Interviewer: The target is a protein dehydratase from Gammaproteobacteria.

Target sequence: MMTIDFKDNDALQSLVTSDFSDWSGSFTIDQQLISDFAEMTGDDMWMHVDEEKCAKESPYGCTIAHGFLILSLLPKMPNEKSLIGDISGYSFMMNYGSDRLRFSGAVTVGSTIHSRSRIKAIEVTEKNTRITLEQHVHVVGEERPALIYELTMVLM

Starting minibinder: SLAGKTKEEIIALWARHVEAAKGADADALKDFYYQLRDVARKNGVSDEDISDVLDELQRFIAEAEQ

This is the structural model for those sequences.
């Protein structure tokens, strides 16, 4: 099985693509999860927790998940095949940060979500390799994403 | 849920939310536009039924882009 050394810029660039992965496994969000996240974080705005008010006054007629909850749920929606699984030779990987996060659509309670991802960019330096993953979360069956996230990871 | 509401009730509800969104960021308003259109379609409310609401939202988007 051939792997690509994390410092081999020419080979690594073959992983960069505009094509998104296959859909991840799916995950269904219920009210208990949303309410638990609200209590944990202190973000208990009525649109997340007040089911009766949402039924009357929300444009969705029900509660919605926090955007940050959807972001935090990405590990529940892993790619079936690791996008970086063919990269080798590094000792350590860490999340560096993100330059782009958008909460582009509401995720209503009871929705089933899944994700797609792509390697948007790889930058090899003398010390490390930076990989930018572009990840989209959708409600299953919806063409527009509910969350767009560009995670930069550092391999060293 | 919206399922128990008449079309007139949904339109009135959305008109209030659109008016409340005036002055928001253009990208947020565009996201809202597509969300409302998608929700309407899922609930049997045609684009024509909500055209006044969507047109007002488009006007607010244009204002936010100036």
């Amino acid at each position: 099985m051939m792997t690509i050394d994390f410092k081999d810029n020419d080979a690594l660039q073959s992983l960069v693509t505009s094509d998104f992965s296959d859909w991840s496994g799916s995950f269904t969000i219920d009210q208990q999860l949303i309410s638990d996240f609200a209590e944990m974080t202190g973000d208990d705005m009525w649109m997340h927790v007040d089911e009766e008010k949402c039924a009357k006054e929300s444009p969705y007629g029900c509660t919605i998940a926090h955007g940050f909850l959807i972001l935090s749920l990405l590990p529940k929606m892993p790619n079936e095949k690791s996008l970086i699984g063919d990269i080798s030779g590094y000792s350590f990987m860490m999340n560096y940060g993100s330059d782009r996060l958008r909460f582009s659509g509401a995720v209503t309670v009871g929705s089933t979500i899944h994700s797609r991802s792509r390697i948007k960019a790889i930058e090899v330096t003398e010390k490390n390799t930076r990989i930018t993953l572009e990840q989209h979360v959708h409600v299953v069956g919806e063409e527009r994403p509910a969350l767009i996230y560009e995670l930069t990871m550092v391999l060293m | 849920s919206l399922a128990g509401k008449t079309k007139e009730e949904i339109i009135a509800l959305w008109a209030r939310h659109v008016e409340a969104a005036k002055g928001a960021d253009a990208d947020a308003l565009k996201d809202f536009y597509y969300q409302l259109r998608d929700v309407a379609r899922k609930n049997g409310v045609s684009d024509e039924d909500i055209s006044d609401v969507l047109d007002e939202l488009q006007r607010f988007i244009a204002e936010a882009e100036q």

Every structure and binding effect here comes from prediction rather than measurement.

What would you expect from the binder edit L13Y?

Designer: Expect much weaker binding, likely. The binder's Leu13, in its first helix, rests against the target's Glu57. With tyrosine, no reliable bound arrangement emerges. The larger ring may not fit there.

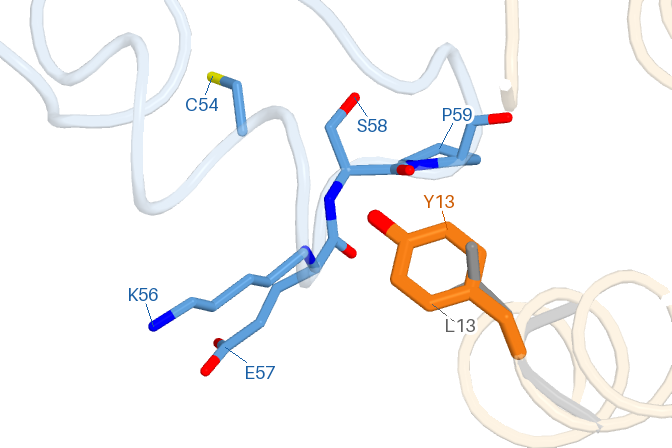
L13Y overlaid on the baseline pose near target Glu57, with the old side chain gray, the new one orange and target residues blue. Dashes in these pictures mark polar contacts in a single prediction; the description keeps to bonds found in a majority of the models.

Interviewer: Is L2N favourable or unfavourable for binding?

Designer: Unfavourable, the prediction says. Leu2, in the binder's opening loop, lies against the target's Tyr60 and Gly61. Asparagine leaves the complex uncertain, perhaps because a small polar group covers that surface poorly.

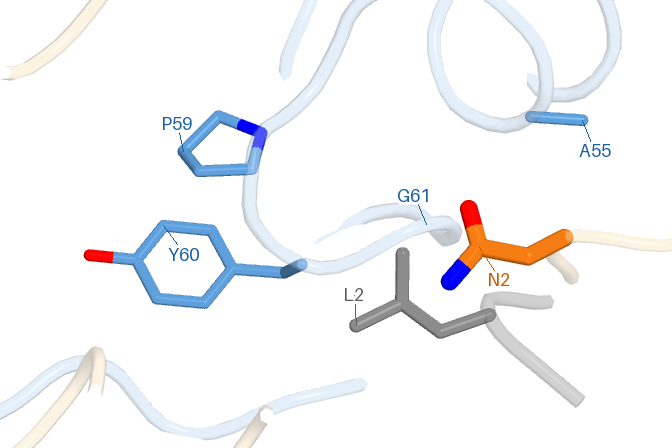
L2N beside target Pro59, Tyr60 and Gly61.

Interviewer: How does D38N affect recognition of the target?

Designer: Predicted recognition suffers badly. Asp38, in the binder's second helix, only grazes the target's Arg144, yet asparagine yields no dependable placement. So faint a contact explains little, though losing a negative charge near arginine may matter.

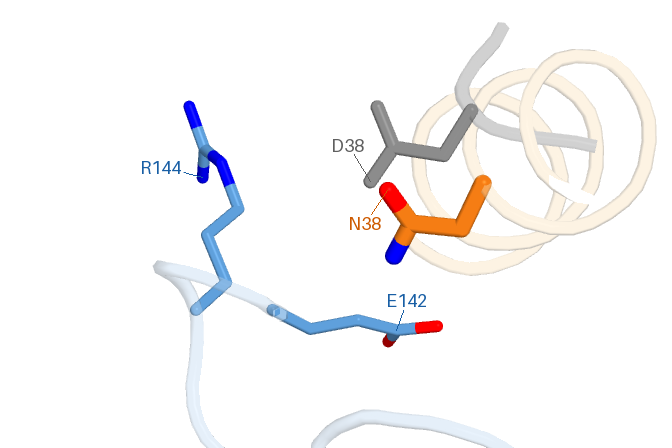
D38N with target Glu142 and Arg144.

Interviewer: What would you expect from Q35D?

Designer: Expect much stronger binding, probably. Gln35, in the binder's second helix, hydrogen-bonds to the target's Tyr60 and Ser104 backbone and touches Gly105. Aspartate keeps the Tyr60 bond and Gly105 contact, nestles against Tyr60, and trades the backbone bond to Ser104 for one to Ala106. It also forms a salt bridge with the target's Arg144, plausibly the main gain, since neutral glutamine cannot pair charges. Q35D joins the baseline.

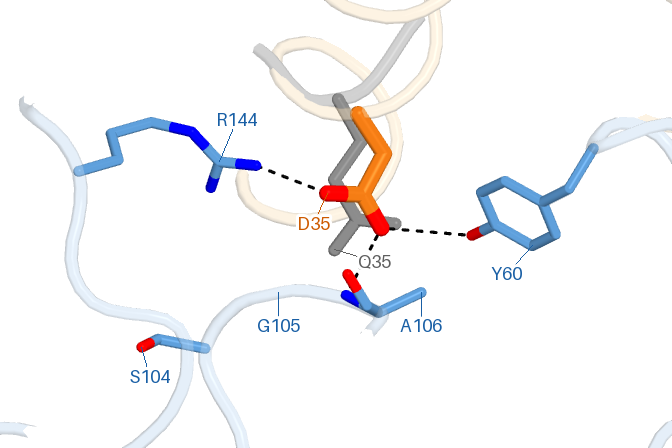
Q35D among target Tyr60, Ser104, Gly105, Ala106 and Arg144.

Interviewer: Is F32E favourable or unfavourable?

Designer: Strongly unfavourable, as modelled. Phe32, in the same binder helix, lies against the target's Pro59, and glutamate produces no trustworthy complex. Aromatic faces suit proline rings, whereas a charge is probably costly to bury there.

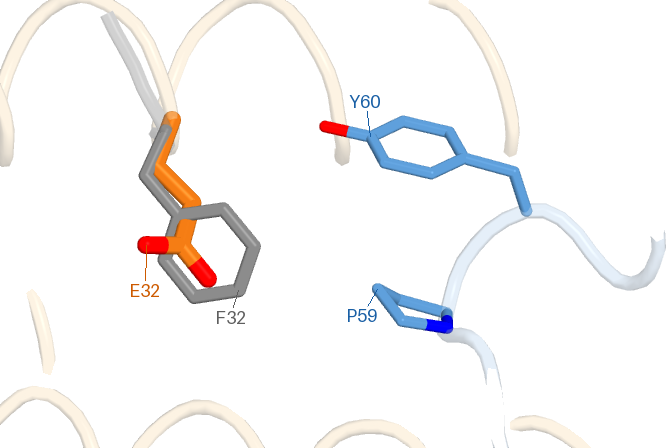
F32E near target Pro59 and Tyr60.

Interviewer: What does Y34F do to recognition?

Designer: It looks essentially the same in the prediction. Either ring at this position in the binder's second helix leans on the target's Arg144, so the hydroxyl seems dispensable. The baseline keeps tyrosine.

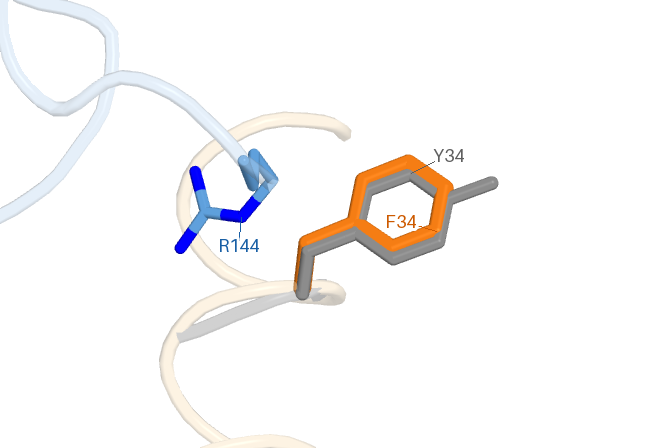
Y34F beside target Arg144.

Interviewer: And if W14L is applied?

Designer: Expect far weaker binding, likely. Trp14, in the binder's first helix, both touches the target's Pro59 and hydrogen-bonds to its backbone. Leucine still touches it, but its side chain has no hydrogen-bond donor. The binder's Phe32 also loses contact with that proline, suggesting that tryptophan supports its neighbour too.

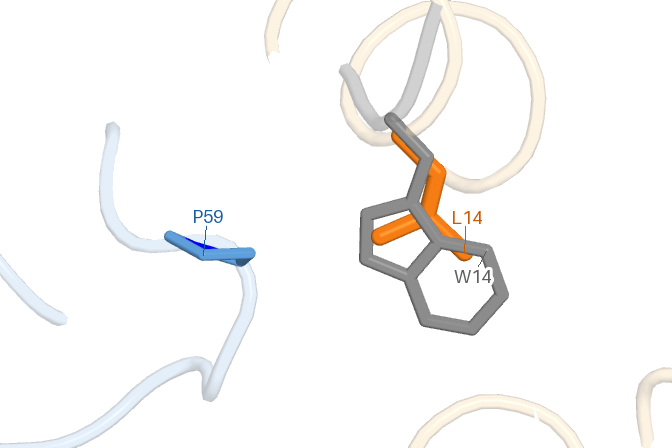
W14L beside target Pro59.

Interviewer: Does K42I help or hurt?

Designer: It is predicted to hurt a great deal. Lys42, further along the binder's second helix, makes a salt bridge with the target's Glu142. Isoleucine gives no convincing bound structure, presumably because a short, uncharged side chain cannot replace that pairing.

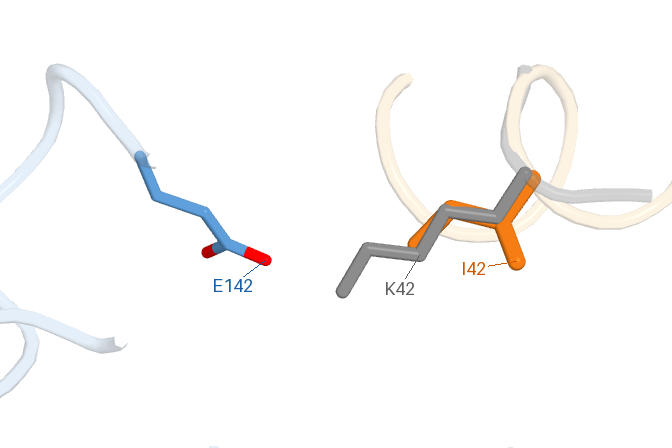
K42I overlaid on the baseline pose near target Glu142.

Interviewer: Can you explain the effect of D31N on recognition?

Designer: Computed recognition hardly changes. Asp31, early in the binder's second helix, forms a salt bridge with the target's Arg102 and touches Ser104. Asparagine gives up the bridge, keeps the Ser104 contact and hydrogen-bonds to the target's Phe103 backbone, which may compensate. Aspartate stays in the baseline.

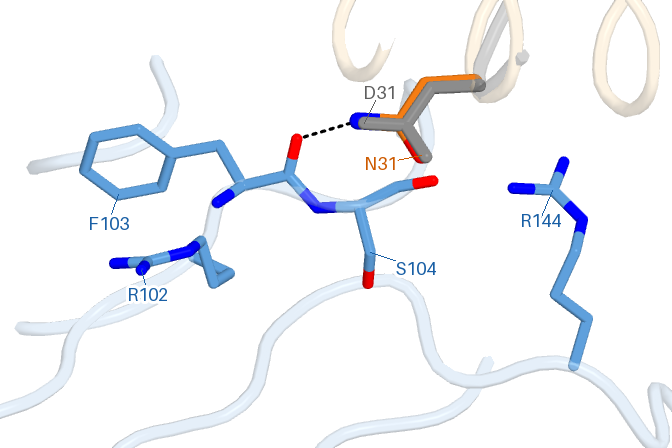
D31N with target Arg102, Phe103 and Ser104.

Interviewer: What would you expect from L13R?

Designer: Expect weaker binding, likely. Like leucine, arginine touches the target's Glu57, and it adds contact with Lys56 and hydrogen bonds to the backbone of Ala55, Lys56 and Ser58. But the binder's Lys5 loses its bonds to the target's Ala55 and Lys56 backbone, and the binder's Leu2 leaves Tyr60. Arginine appears to win its contacts at the opening loop's expense.

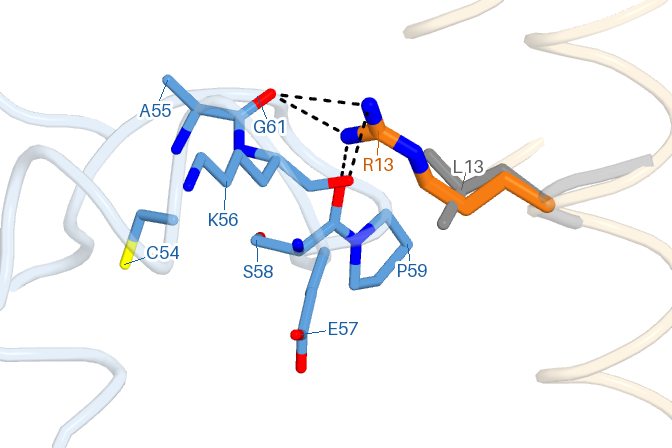
L13R along target Ala55, Lys56, Glu57 and Ser58.

Interviewer: Is H17R favourable or unfavourable?

Designer: Very unfavourable, by prediction. His17, in the binder's first helix, hydrogen-bonds to the target's Glu57 backbone and sits against Pro59. With arginine, the docking becomes uncertain. A long, charged chain may be unable to do both jobs of the compact ring.

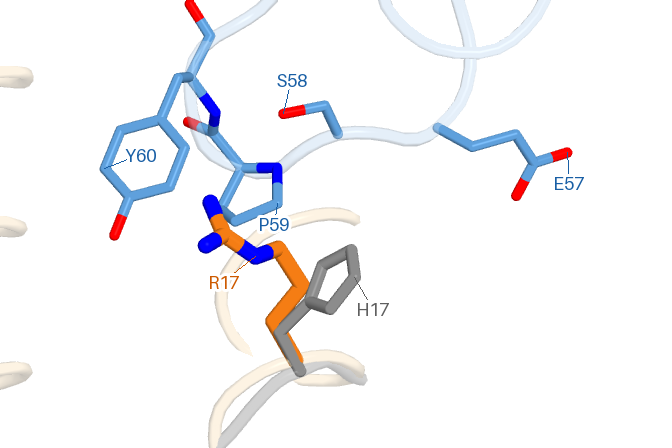
H17R overlaid on the baseline pose near target Glu57 and Pro59.

Interviewer: How does L2M affect recognition?

Designer: It looks about the same, as computed. Methionine keeps leucine's contact with the target's Gly61 but exchanges Tyr60 for Pro59. That seems an even trade between hydrophobic side chains, and the baseline retains leucine.

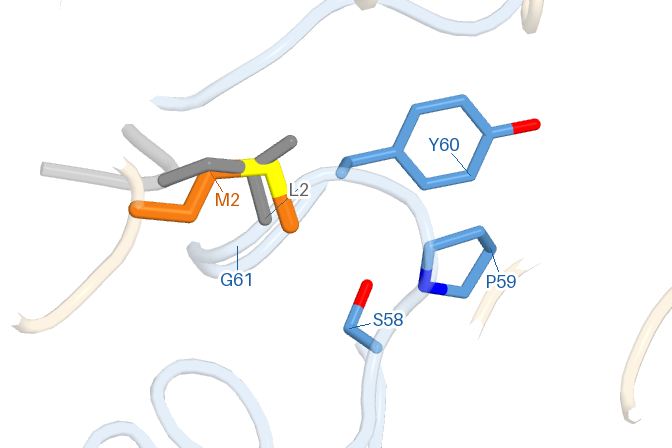
L2M beside target Pro59, Tyr60 and Gly61.

Interviewer: What happens with K5H?

Designer: Expect roughly unchanged binding. Lys5, in the binder's opening loop, hydrogen-bonds to the backbone of the target's Ala55 and Lys56. Histidine keeps only the Lys56 bond but also rests against that residue, while the binder's Leu2 slips off the target's Tyr60. The changes apparently balance, and lysine stays.

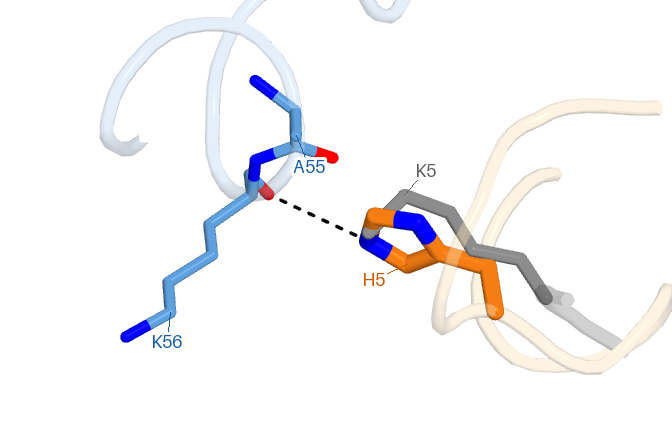
K5H with target Ala55 and Lys56.

Interviewer: Would D27W be favourable or unfavourable?

Designer: Unfavourable, according to the prediction. Asp27, at the near end of the binder's second helix, only brushes the target's Arg102, and tryptophan does no more. The contacts leave this loss unexplained.

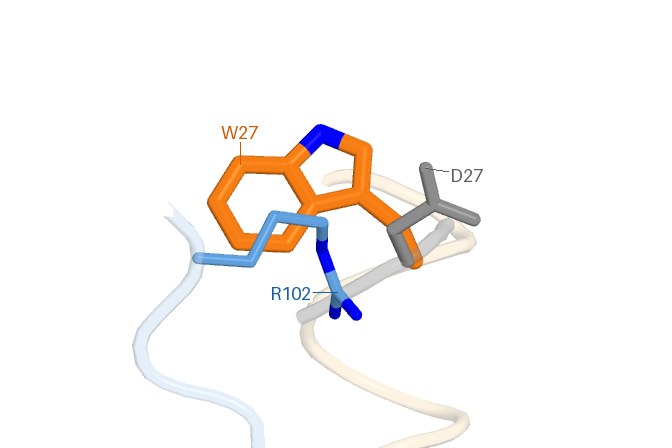
D27W near target Arg102.

Interviewer: What does H17K do to recognition?

Designer: Modelled recognition suffers severely. Histidine's bond to the target's Glu57 backbone and its contact with Pro59 give way to an unresolved complex. Lysine fares like arginine, suggesting that ring shape matters more here than a positive charge near glutamate.

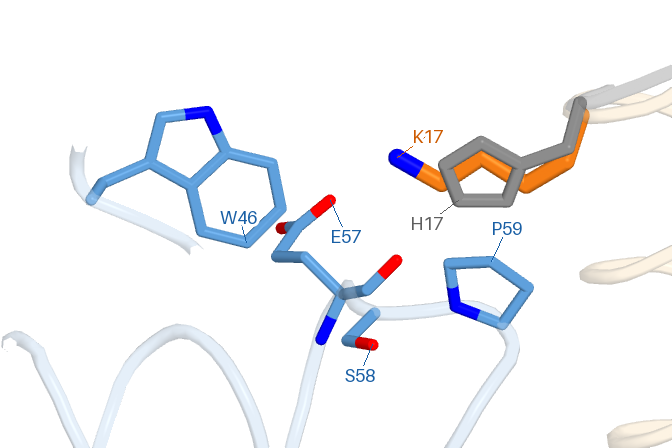
H17K overlaid on the baseline pose near target Glu57, Ser58 and Pro59.

Interviewer: What would you expect from F32V?

Designer: Expect much weaker binding, likely. Phenylalanine reaches the target's Pro59, whereas valine makes no lasting contact with the target. The binder's Leu13 picks up the target's Ser58 and Pro59, but the binder's His17 loses its bond to the Glu57 backbone. Together with F32E, this implies that the position needs size as well as hydrophobicity.

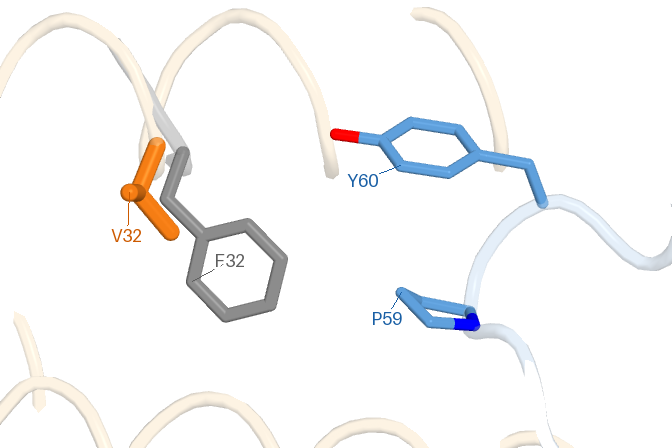
F32V near target Pro59 and Tyr60.

Interviewer: Is L2F favourable or unfavourable?

Designer: Strongly favourable, as predicted. Phenylalanine covers the target's Pro59 as well as the Tyr60 and Gly61 that leucine touches. The binder's Ala3 now lies against the target's Ala55 and Lys56 and makes a backbone-to-backbone hydrogen bond with Ala55, while the binder's Lys5 loses its bond to that residue. The broad ring probably seats the loop better by spanning a patch that leucine and methionine each cover only partly. L2F joins the baseline.

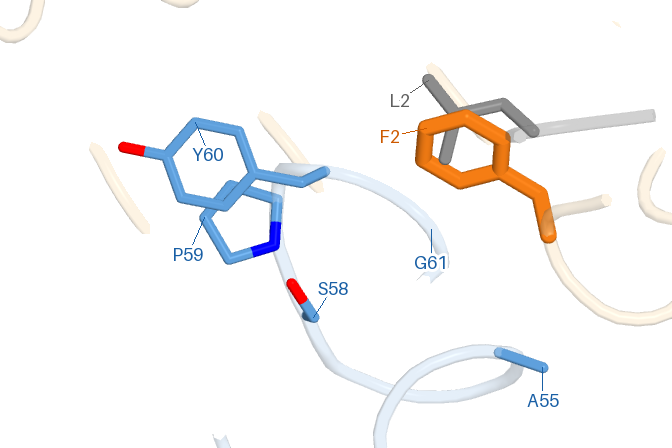
L2F with target Ala55, Pro59, Tyr60 and Gly61.

Interviewer: Which design is best overall?

Designer: The one carrying Q35D and L2F, which is predicted to bind far better than the starting design, with a confidently modelled interface.

Final sequence: SFAGKTKEEIIALWARHVEAAKGADADALKDFYYDLRDVARKNGVSDEDISDVLDELQRFIAEAEQ

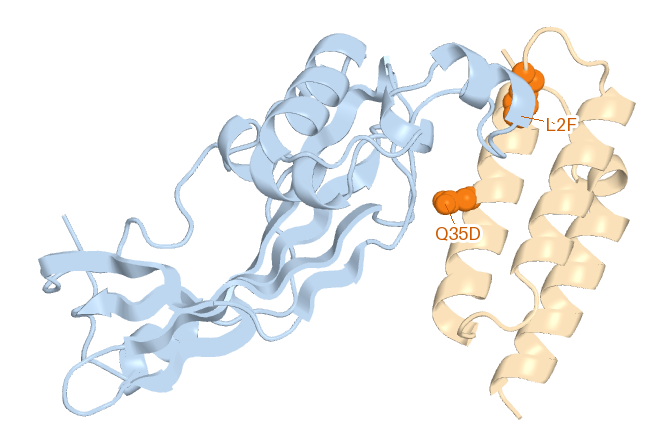
The final complex, with the target pale blue, the binder pale orange and the side chains that differ from the start as orange spheres.

Interviewer: So what does this target want from a binder?

Designer: The predictions favour rings around the target's Pro59 and Tyr60 loop. The binder supplies Phe2 and Phe32 for nonpolar contact, and Trp14 and His17 for contact combined with hydrogen bonds to the target's backbone. Nearby, leucine suits binder position 13 better than the larger tyrosine or arginine.

Along the binder's second helix, they favour complementary charges: Asp35 and Asp38 both form salt bridges with the target's Arg144 in the final model, and Lys42 pairs with the target's Glu142. Asp38 also lies near that like-charged glutamate, yet asparagine fares much worse when tried on the starting design.

There is some freedom at binder positions 5, 31 and 34, which tolerate histidine, asparagine and phenylalanine respectively. The predictions argue against shrinking the side chains at binder positions 14 and 32, putting asparagine at 2 or glutamate at 32, replacing His17 with a long basic chain, removing the charges at 38 and 42, or placing tryptophan at 27.